The binder covers a β-sheet face of the target, along with the loops at its edges. The target is a DUF3224 domain-containing protein from Acidobacteriota, possibly a single domain of it, and the binder is a helical, 63-residue minibinder. All structures and outcomes here come from structure prediction, with no binding measured.

Target: MKIKSPFKITSWEPHTEENDELADIARARIRKEFTGAMTGTSVANAILYQTPAKSGGYAALERITAKIGEREGTFVVQHSGIRGADGSGPAYGDVVPGSGTDGFEGVTGSMNIGQEDDGEFFLFDLEFK

Starting binder: SEEEKQRKIIMKILEFFVENFSGGNDEEDKKLLEEAKSLSDNLKKLKKFVKKHFPFISWLLSI

Co-folded model of the target and the binder:
């Protein structure tokens, strides 16, 4: 099942520690709101790295509280991306198997992130049990 | 407003990266941060400015 869900970031909260051996790798808690074919909210922990040349990468685990049609529940995606200095680079992820609750129990699949003139969206390819 | 909330989030991310993860005390990045702060309450102009001068941060807004 293909699911297109526009999103917006509703909060971005960084976390730092003193004497961190990885002080150049940022950590953030990110919250989103989704609209479209999947509605809901999410919370993620992300790790983020920018090189001096302005390329970079990220990895995140994101719990989504979601509604798709009559299905309501939660699931977790793991996603990441690497970006060149010119702004190009895909983001890709997968549903963590076994993470689904209630109407999402047994859900599996993949996702990527797309962009159109009017904003960013998660594009899911989900299989329900 | 929703646009004001989005602008504040963008500025929070931008300030965090310029202050903590830029190539140290890059004076150009600090000047660009001040220019971003001085932009009007126009979210589209701020997003375009960030995309031009801080491409990694612009990418973070899309993930």
């Amino acid at each position: 099942m293909k699911i297109k869900s526009p999103f917006k970031i509703t909060s971005w909260e960084p976390h730092t520690e003193e004497n961190d051996e990885l002080a150049d790798i940022a950590r953030a808690r990110i919250r989103k709101e989704f609209t479209g074919a999947m509605t809901g909210t999410s919370v993620a922990n992300a790790i983020l790295y920018q090189t001096p040349a302005k390329s970079g990468g990220y990895a995140a685990l994101e719990r989504i509280t979601a509604k798709i049609g009559e299905r309501e529940g939660t699931f977790v995606v793991q996603h990441s991306g690497i970006r060149g200095a010119d702004g190009s680079g895909p983001a890709y992820g997968d549903v963590v198997p076994g993470s689904g609750t209630d109407g999402f129990e047994g859900v599996t699949g993949s996702m990527n992130i797309g962009q159109e003139d009017d904003g960013e969206f998660f594009l899911f390819d989900l299989e329900f049990k | 407003s929703e646009e004001e909330k989005q602008r504040k989030i963008i500025m929070k991310i931008l300030e965090f990266f310029v202050e903590n993860f830029s190539g140290g005390n890059d004076e150009e990045d600090k000047k660009l941060l001040e220019e971003a702060k001085s932009l009007s309450d126009n979210l589209k102009k701020l997003k375009k400015f960030v995309k031009k001068h801080f491409p990694f941060i612009s990418w973070l807004l899309s993930i």

Mutations are always in the binder, and each variant is built on the baseline, the best design so far.

## Variant 1

Q: E2 forms a salt bridge with target K8, K12 hydrogen-bonds to target W12's backbone, and F21 covers target residues 23–26. What does E2→M/K12→E/F21→Y do?

A: It underperforms badly in silico, with no reliable placement on the target. Removing one charge and reversing another may contribute, but the cause is unresolved.

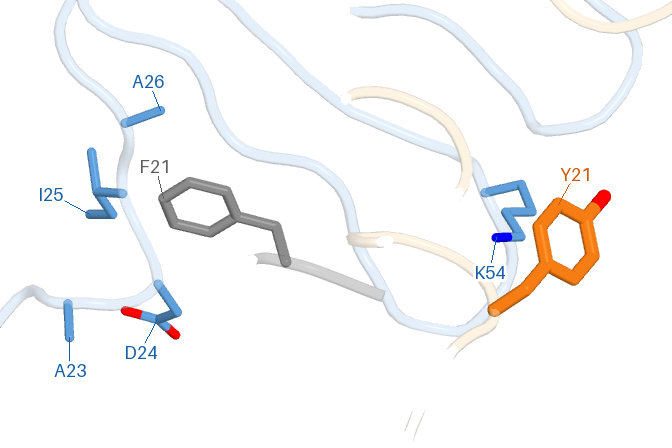
F21→Y overlaid on the earlier pose near target D24, I25 and A26, with the old side chain gray, the new orange and the target blue. These views use one predicted model apiece and draw its polar contacts as dashes; only those that persist from model to model count as bonds in the text.

## Variant 2

Q: I13, in helix 1, touches target W12, and S62, in helix 4, touches target E120. How does I13→F/S62→F fare?

A: The variant falls far below the baseline. Both rings keep those partners, but K12 loses its hydrogen bond. The added bulk may disturb how the helices sit.

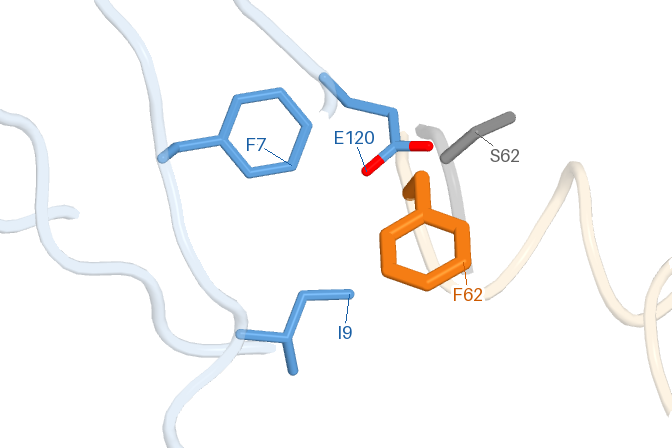
S62→F beside target F7, I9 and E120.

## Variant 3

Q: F56, in helix 4, rests against target Y49, Q50 and G56. What about I13→F/F56→Y?

A: This pair underperforms. The tyrosine adds hydrogen bonds to the backbone of target Y49 and G57, while binder P55 loses its bond to target R83. Extra hydrogen bonds guarantee nothing, though I13→F may be responsible.

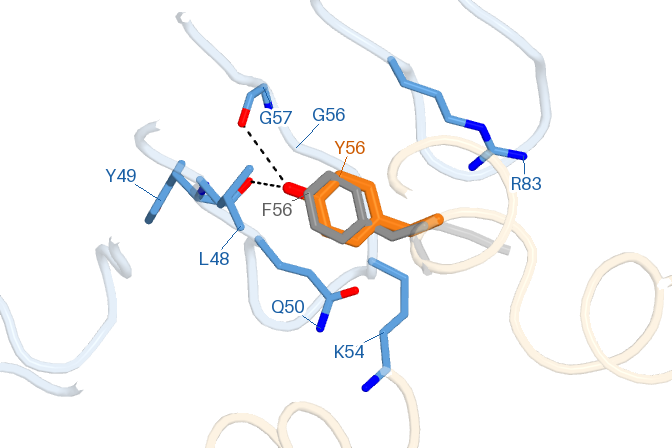
F56→Y with target Y49, Q50 and G57.

## Variant 4

Q: D29 pairs with target K54, K12 bonds to target W12, and F56 reaches target Y49. What follows from K12→R/D29→Q/F56→L?

A: The baseline outperforms it. Arginine preserves the backbone bond, but neutral glutamine gives up the salt bridge and leucine misses target Y49. Either loss could matter.

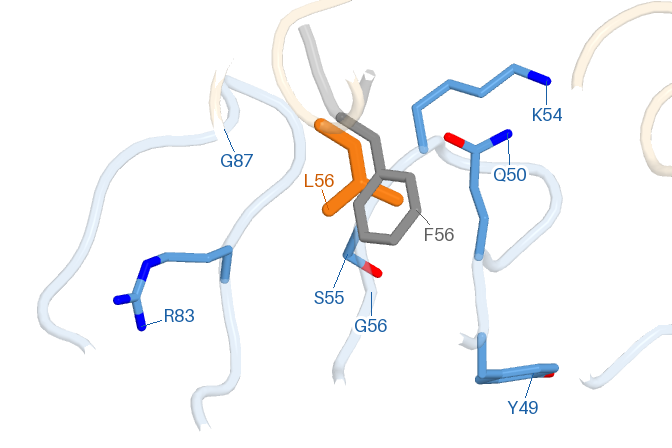
F56→L near target Q50, S55 and G56.

## Variant 5

Q: K12 and I13 both meet target W12 from helix 1. What happens with K12→P/I13→Y?

A: Performance drops steeply in silico, and no dependable pose emerges. Proline lacks the amide hydrogen a helix needs, making it a likely culprit, though tyrosine's bulk may also hurt.

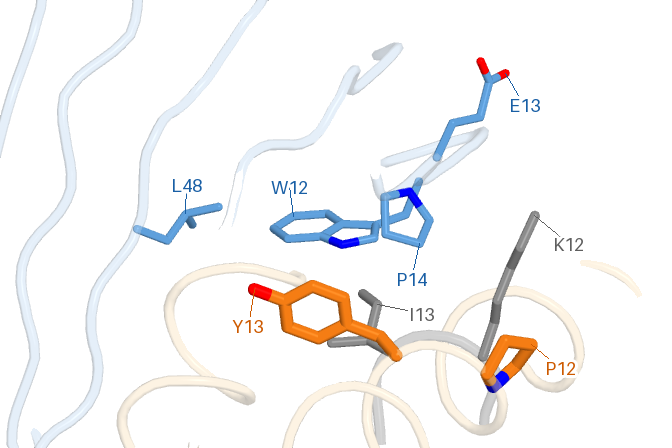
K12→P/I13→Y near target W12, E13 and P14.

## Variant 6

Q: Binder I9 touches target I9 and T10, while F16 spans target W12, P14, T16 and A26. How does I9→L/F16→A compare?

A: It underperforms by a wide margin. Leucine trades target T10 for S11, alanine only grazes target P14, and binder Q6 loses a hydrogen bond. Removing the ring probably leaves a hydrophobic patch uncovered.

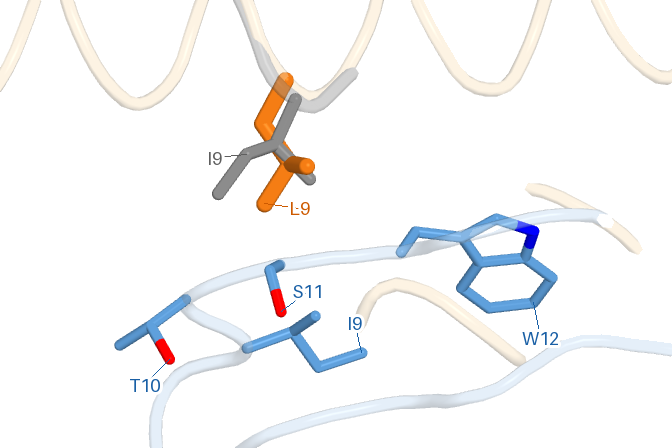
I9→L beside target I9, T10 and S11.

## Variant 7

Q: F17 contacts target W12 and L48, and P55's backbone bonds to target R83. W59 lies against target G57, Y58 and residues 81–83. What does F17→L/P55→E/W59→H do?

A: It falls far short of the baseline, without a trustworthy pose. Shrinking two aromatics and adding polarity plausibly weakens the hydrophobic center of the interface.

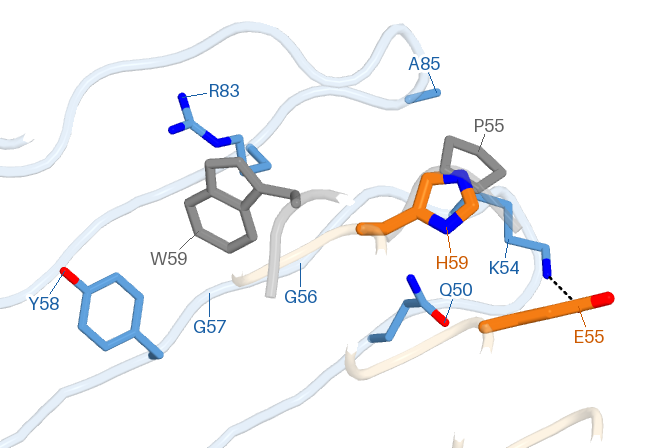
P55→E/W59→H near target Y58, R83 and A85.

## Variant 8

Q: F17 and L60 share target L48, and F56 adjoins target Y49 and Q50. What comes of F17→W/F56→L/L60→N?

A: The result underperforms in silico. The binder shifts, tryptophan bonds to target Q50 but leaves W12, and asparagine hardly reaches target L48. A polar amide probably suits that nonpolar spot poorly.

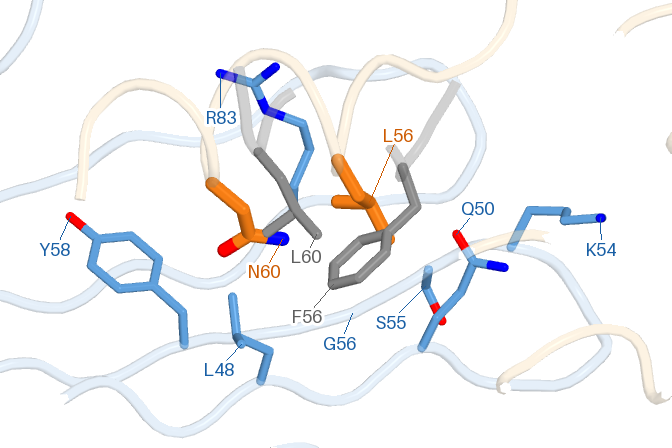
F56→L/L60→N with target L48, Q50 and Y58.

## Variant 9

Q: K5, early in helix 1, has no stable target contact, and I13 touches target W12. How does K5→R/I13→M fare?

A: It outperforms the baseline and replaces it. Arginine reaches target T10, methionine stays against target W12, and binder K12 now lies against that ring too. Arginine's reach and methionine's flexibility may both improve the fit.

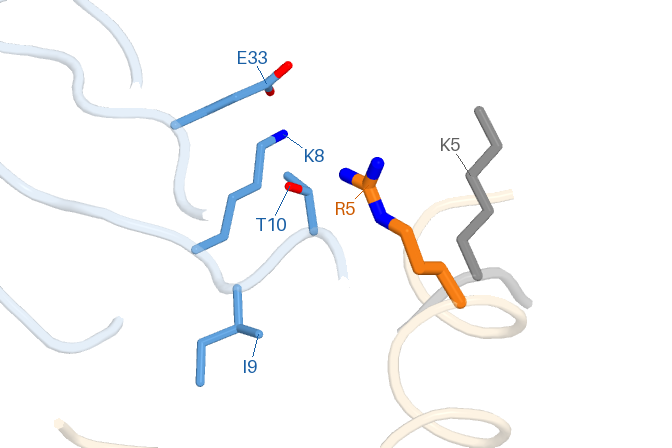
K5→R near target K8, T10 and E33.

## Variant 10

Q: M13 meets target W12, and P55 leans on target K54. What about M13→I/P55→G?

A: The two designs perform about equally, so the baseline stays. Isoleucine keeps the W12 contact, glycine just brushes target R83, and binder R5 gains a salt bridge to target E33. Neither methionine nor proline seems essential, although effects could cancel.

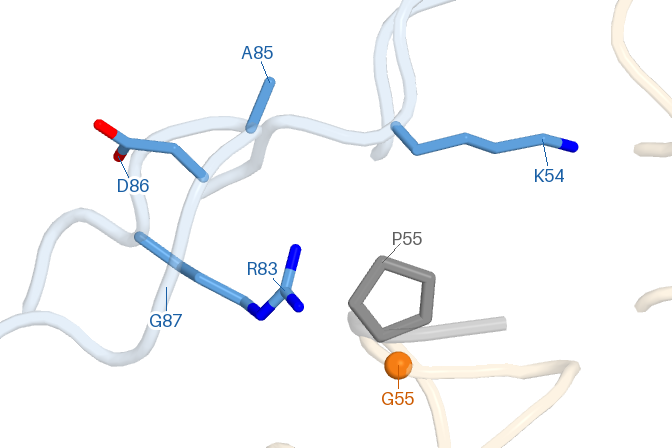
P55→G near target K54, R83 and A85.

## Variant 11

Q: M13 touches target W12, F56 nestles between target residues 48–50 and 55–57, and S62 hydrogen-bonds to target E120. What does M13→A/F56→H/S62→T do?

A: In silico, it underperforms. Alanine and threonine keep their neighbors, though the E120 bond disappears, and histidine touches only target Q50 and K54. The smaller, more polar ring probably fills this site less well.

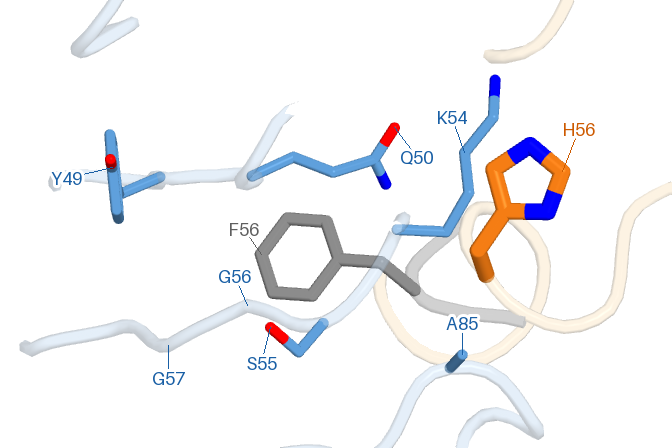
F56→H among target Y49, Q50 and K54.

## Variant 12

Q: R5 lies against target T10, and M13 against target W12. What follows from R5→L/M13→N?

A: This variant underperforms sharply. Both contacts persist and asparagine adds target P14, yet binder K12, P55 and F56 each lose a contact. Asparagine, polar and a poor helix former, may be ill suited beside a tryptophan.

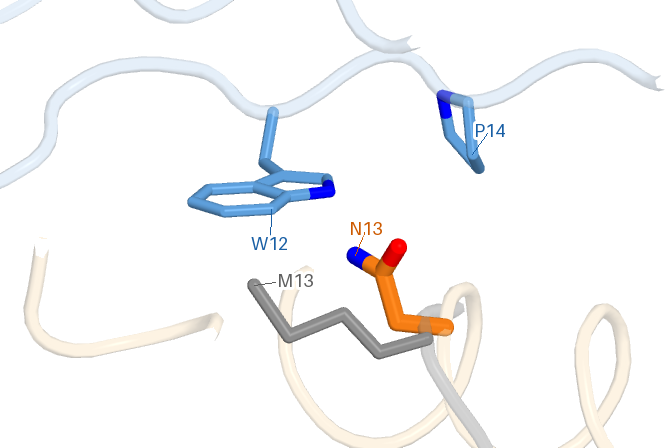
M13→N beside target W12 and P14.

## Variant 13

Q: G23, in a loop, skims target P52, while S62 bonds to target E120. How does G23→V/S62→A compare?

A: It outperforms in silico and becomes the baseline. Valine settles against target P52, and alanine against target Q115 and E120. Binder K47 now forms a salt bridge with E120, so dropping the serine hydroxyl may free that carboxylate for a charged partner.

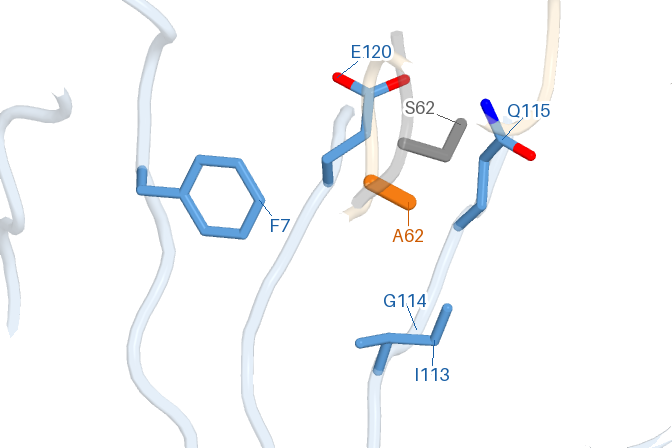
S62→A near target I113, Q115 and E120.

## Variant 14

Q: Loop residue D41 has no lasting target contact, and S58's backbone bonds to target Q115. W59 covers target Y58, residues 81–83, A91 and I113. What happens with D41→G/S58→Y/W59→F?

A: The variant outperforms the baseline, and all three mutations carry forward. Tyrosine keeps the bond and adds side-chain contact with target Q115, phenylalanine retains every partner except target A91, and glycine stays clear. The two rings may fit this surface better, but neither is tested alone.

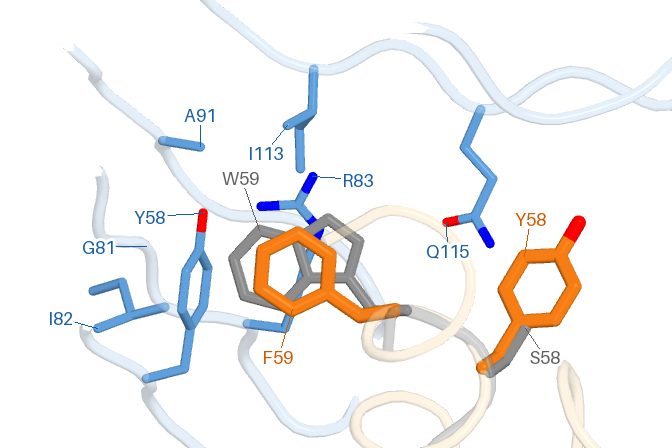
S58→Y/W59→F with target Y58, R83, I113 and Q115.

## Variant 15

Q: R5 touches target T10. F16 covers target W12, residues 14–16 and A26, and F17 meets target W12, L48 and Q50. What about R5→Q/F16→M/F17→N?

A: It underperforms the baseline. Glutamine scarcely reaches the target, methionine abandons target residues 14–16, and asparagine has only a hydrogen bond to target Q50. Lost aromatic coverage is a likely reason.

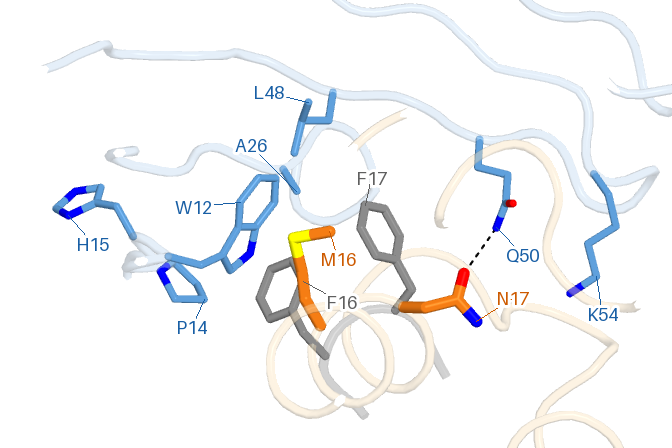
F16→M/F17→N near target W12, P14, L48 and Q50.

## Variant 16

Q: M13 and F16 flank target W12, and F21 contacts target T16, D24 and A26. How does M13→V/F16→W/F21→Y fare?

A: The baseline outperforms this one. Valine keeps target W12, and tryptophan gains target A28 and L48 but loses H15 and T16. Tyrosine also loses target T16. The larger rings may crowd binder F17, which no longer touches W12.

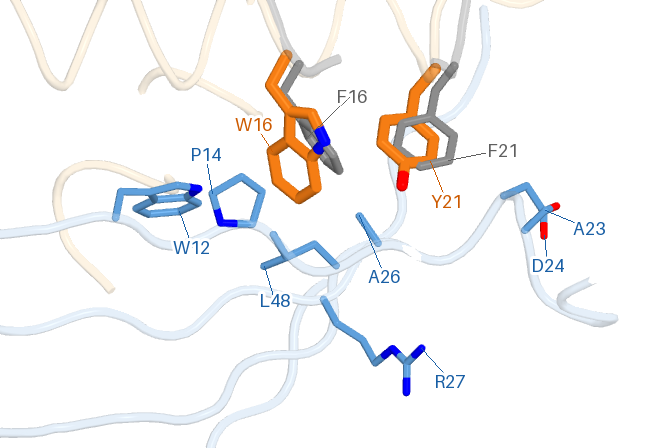
F16→W/F21→Y with target W12, P14, D24 and A26.

## Variant 17

Q: M13 touches target W12, K47 pairs with target E120, and F59 spans target Y58, residues 81–83 and I113. What does M13→F/K47→R/F59→L do?

A: It underperforms in silico. Phenylalanine keeps target W12, and arginine retains the salt bridge while adding bonds to the target backbone. Leucine, however, reaches only target Y58 and R83, and may be too small here.

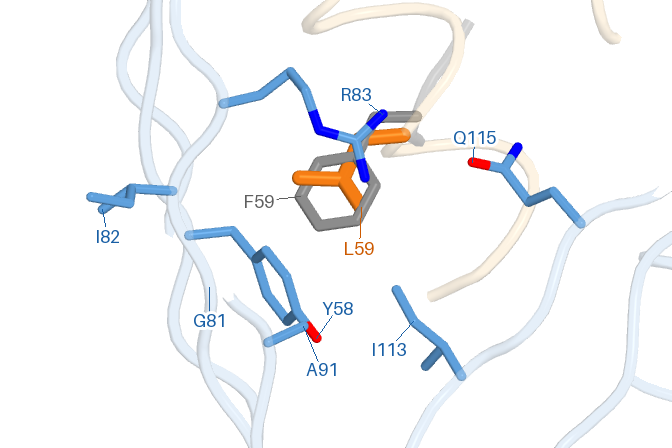
F59→L among target Y58, R83 and I113.

## Variant 18

Q: F17 meets target W12, L48 and Q50. The terminal I63 touches target I30 and Y58, and its backbone bonds to target K32. What comes of F17→M/I63→Q?

A: The pair underperforms. Methionine loses target W12, and glutamine keeps its contacts but brings an amide among hydrophobic neighbors. Either could explain the decline.

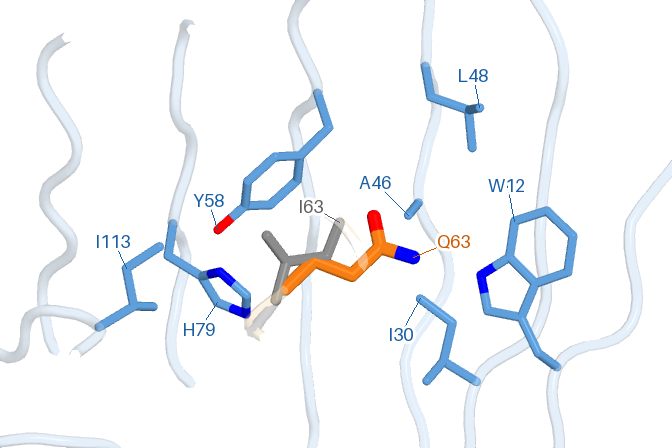
I63→Q near target I30, L48 and Y58.

## The resulting design

Variant 14 is the best overall, carrying K5→R/I13→M/G23→V/D41→G/S58→Y/W59→F/S62→A. It far outperforms the starting binder in silico, with a confidently predicted interface.

Final binder: SEEERQRKIIMKMLEFFVENFSVGNDEEDKKLLEEAKSLSGNLKKLKKFVKKHFPFIYFLLAI

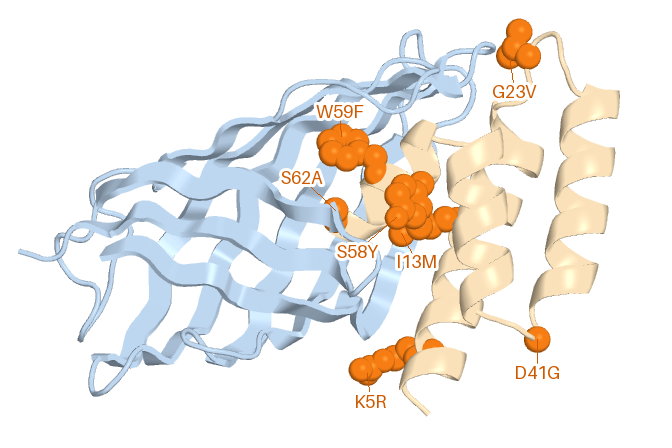
The final complex, with the target pale blue, the binder pale orange and side chains that differ from the start as orange spheres.

## What the target wants

Because mutations come in groups, preferences at single positions are inferences. The predictions favor phenylalanines at binder positions 16, 17 and 21, covering target W12, P14, A26 and L48. They also favor phenylalanine at 56, by target Y49 and Q50, and at 59, against target Y58 and R83, where tryptophan also serves. Binder L60 and I63 complete this hydrophobic center, with methionine or isoleucine at 13.

Around it, the favored binder has arginine at 5, tyrosine at 58 beside target Q115, and a small residue at 62. It keeps K12's bond to the backbone of target W12, and salt bridges from D29 to target K54 and from K47 to target E120.

The predictions disfavor aromatic bulk at binder positions 13 and 62, proline within helix 1, and replacing the central hydrophobic residues with small or polar ones, even when a new hydrogen bond results.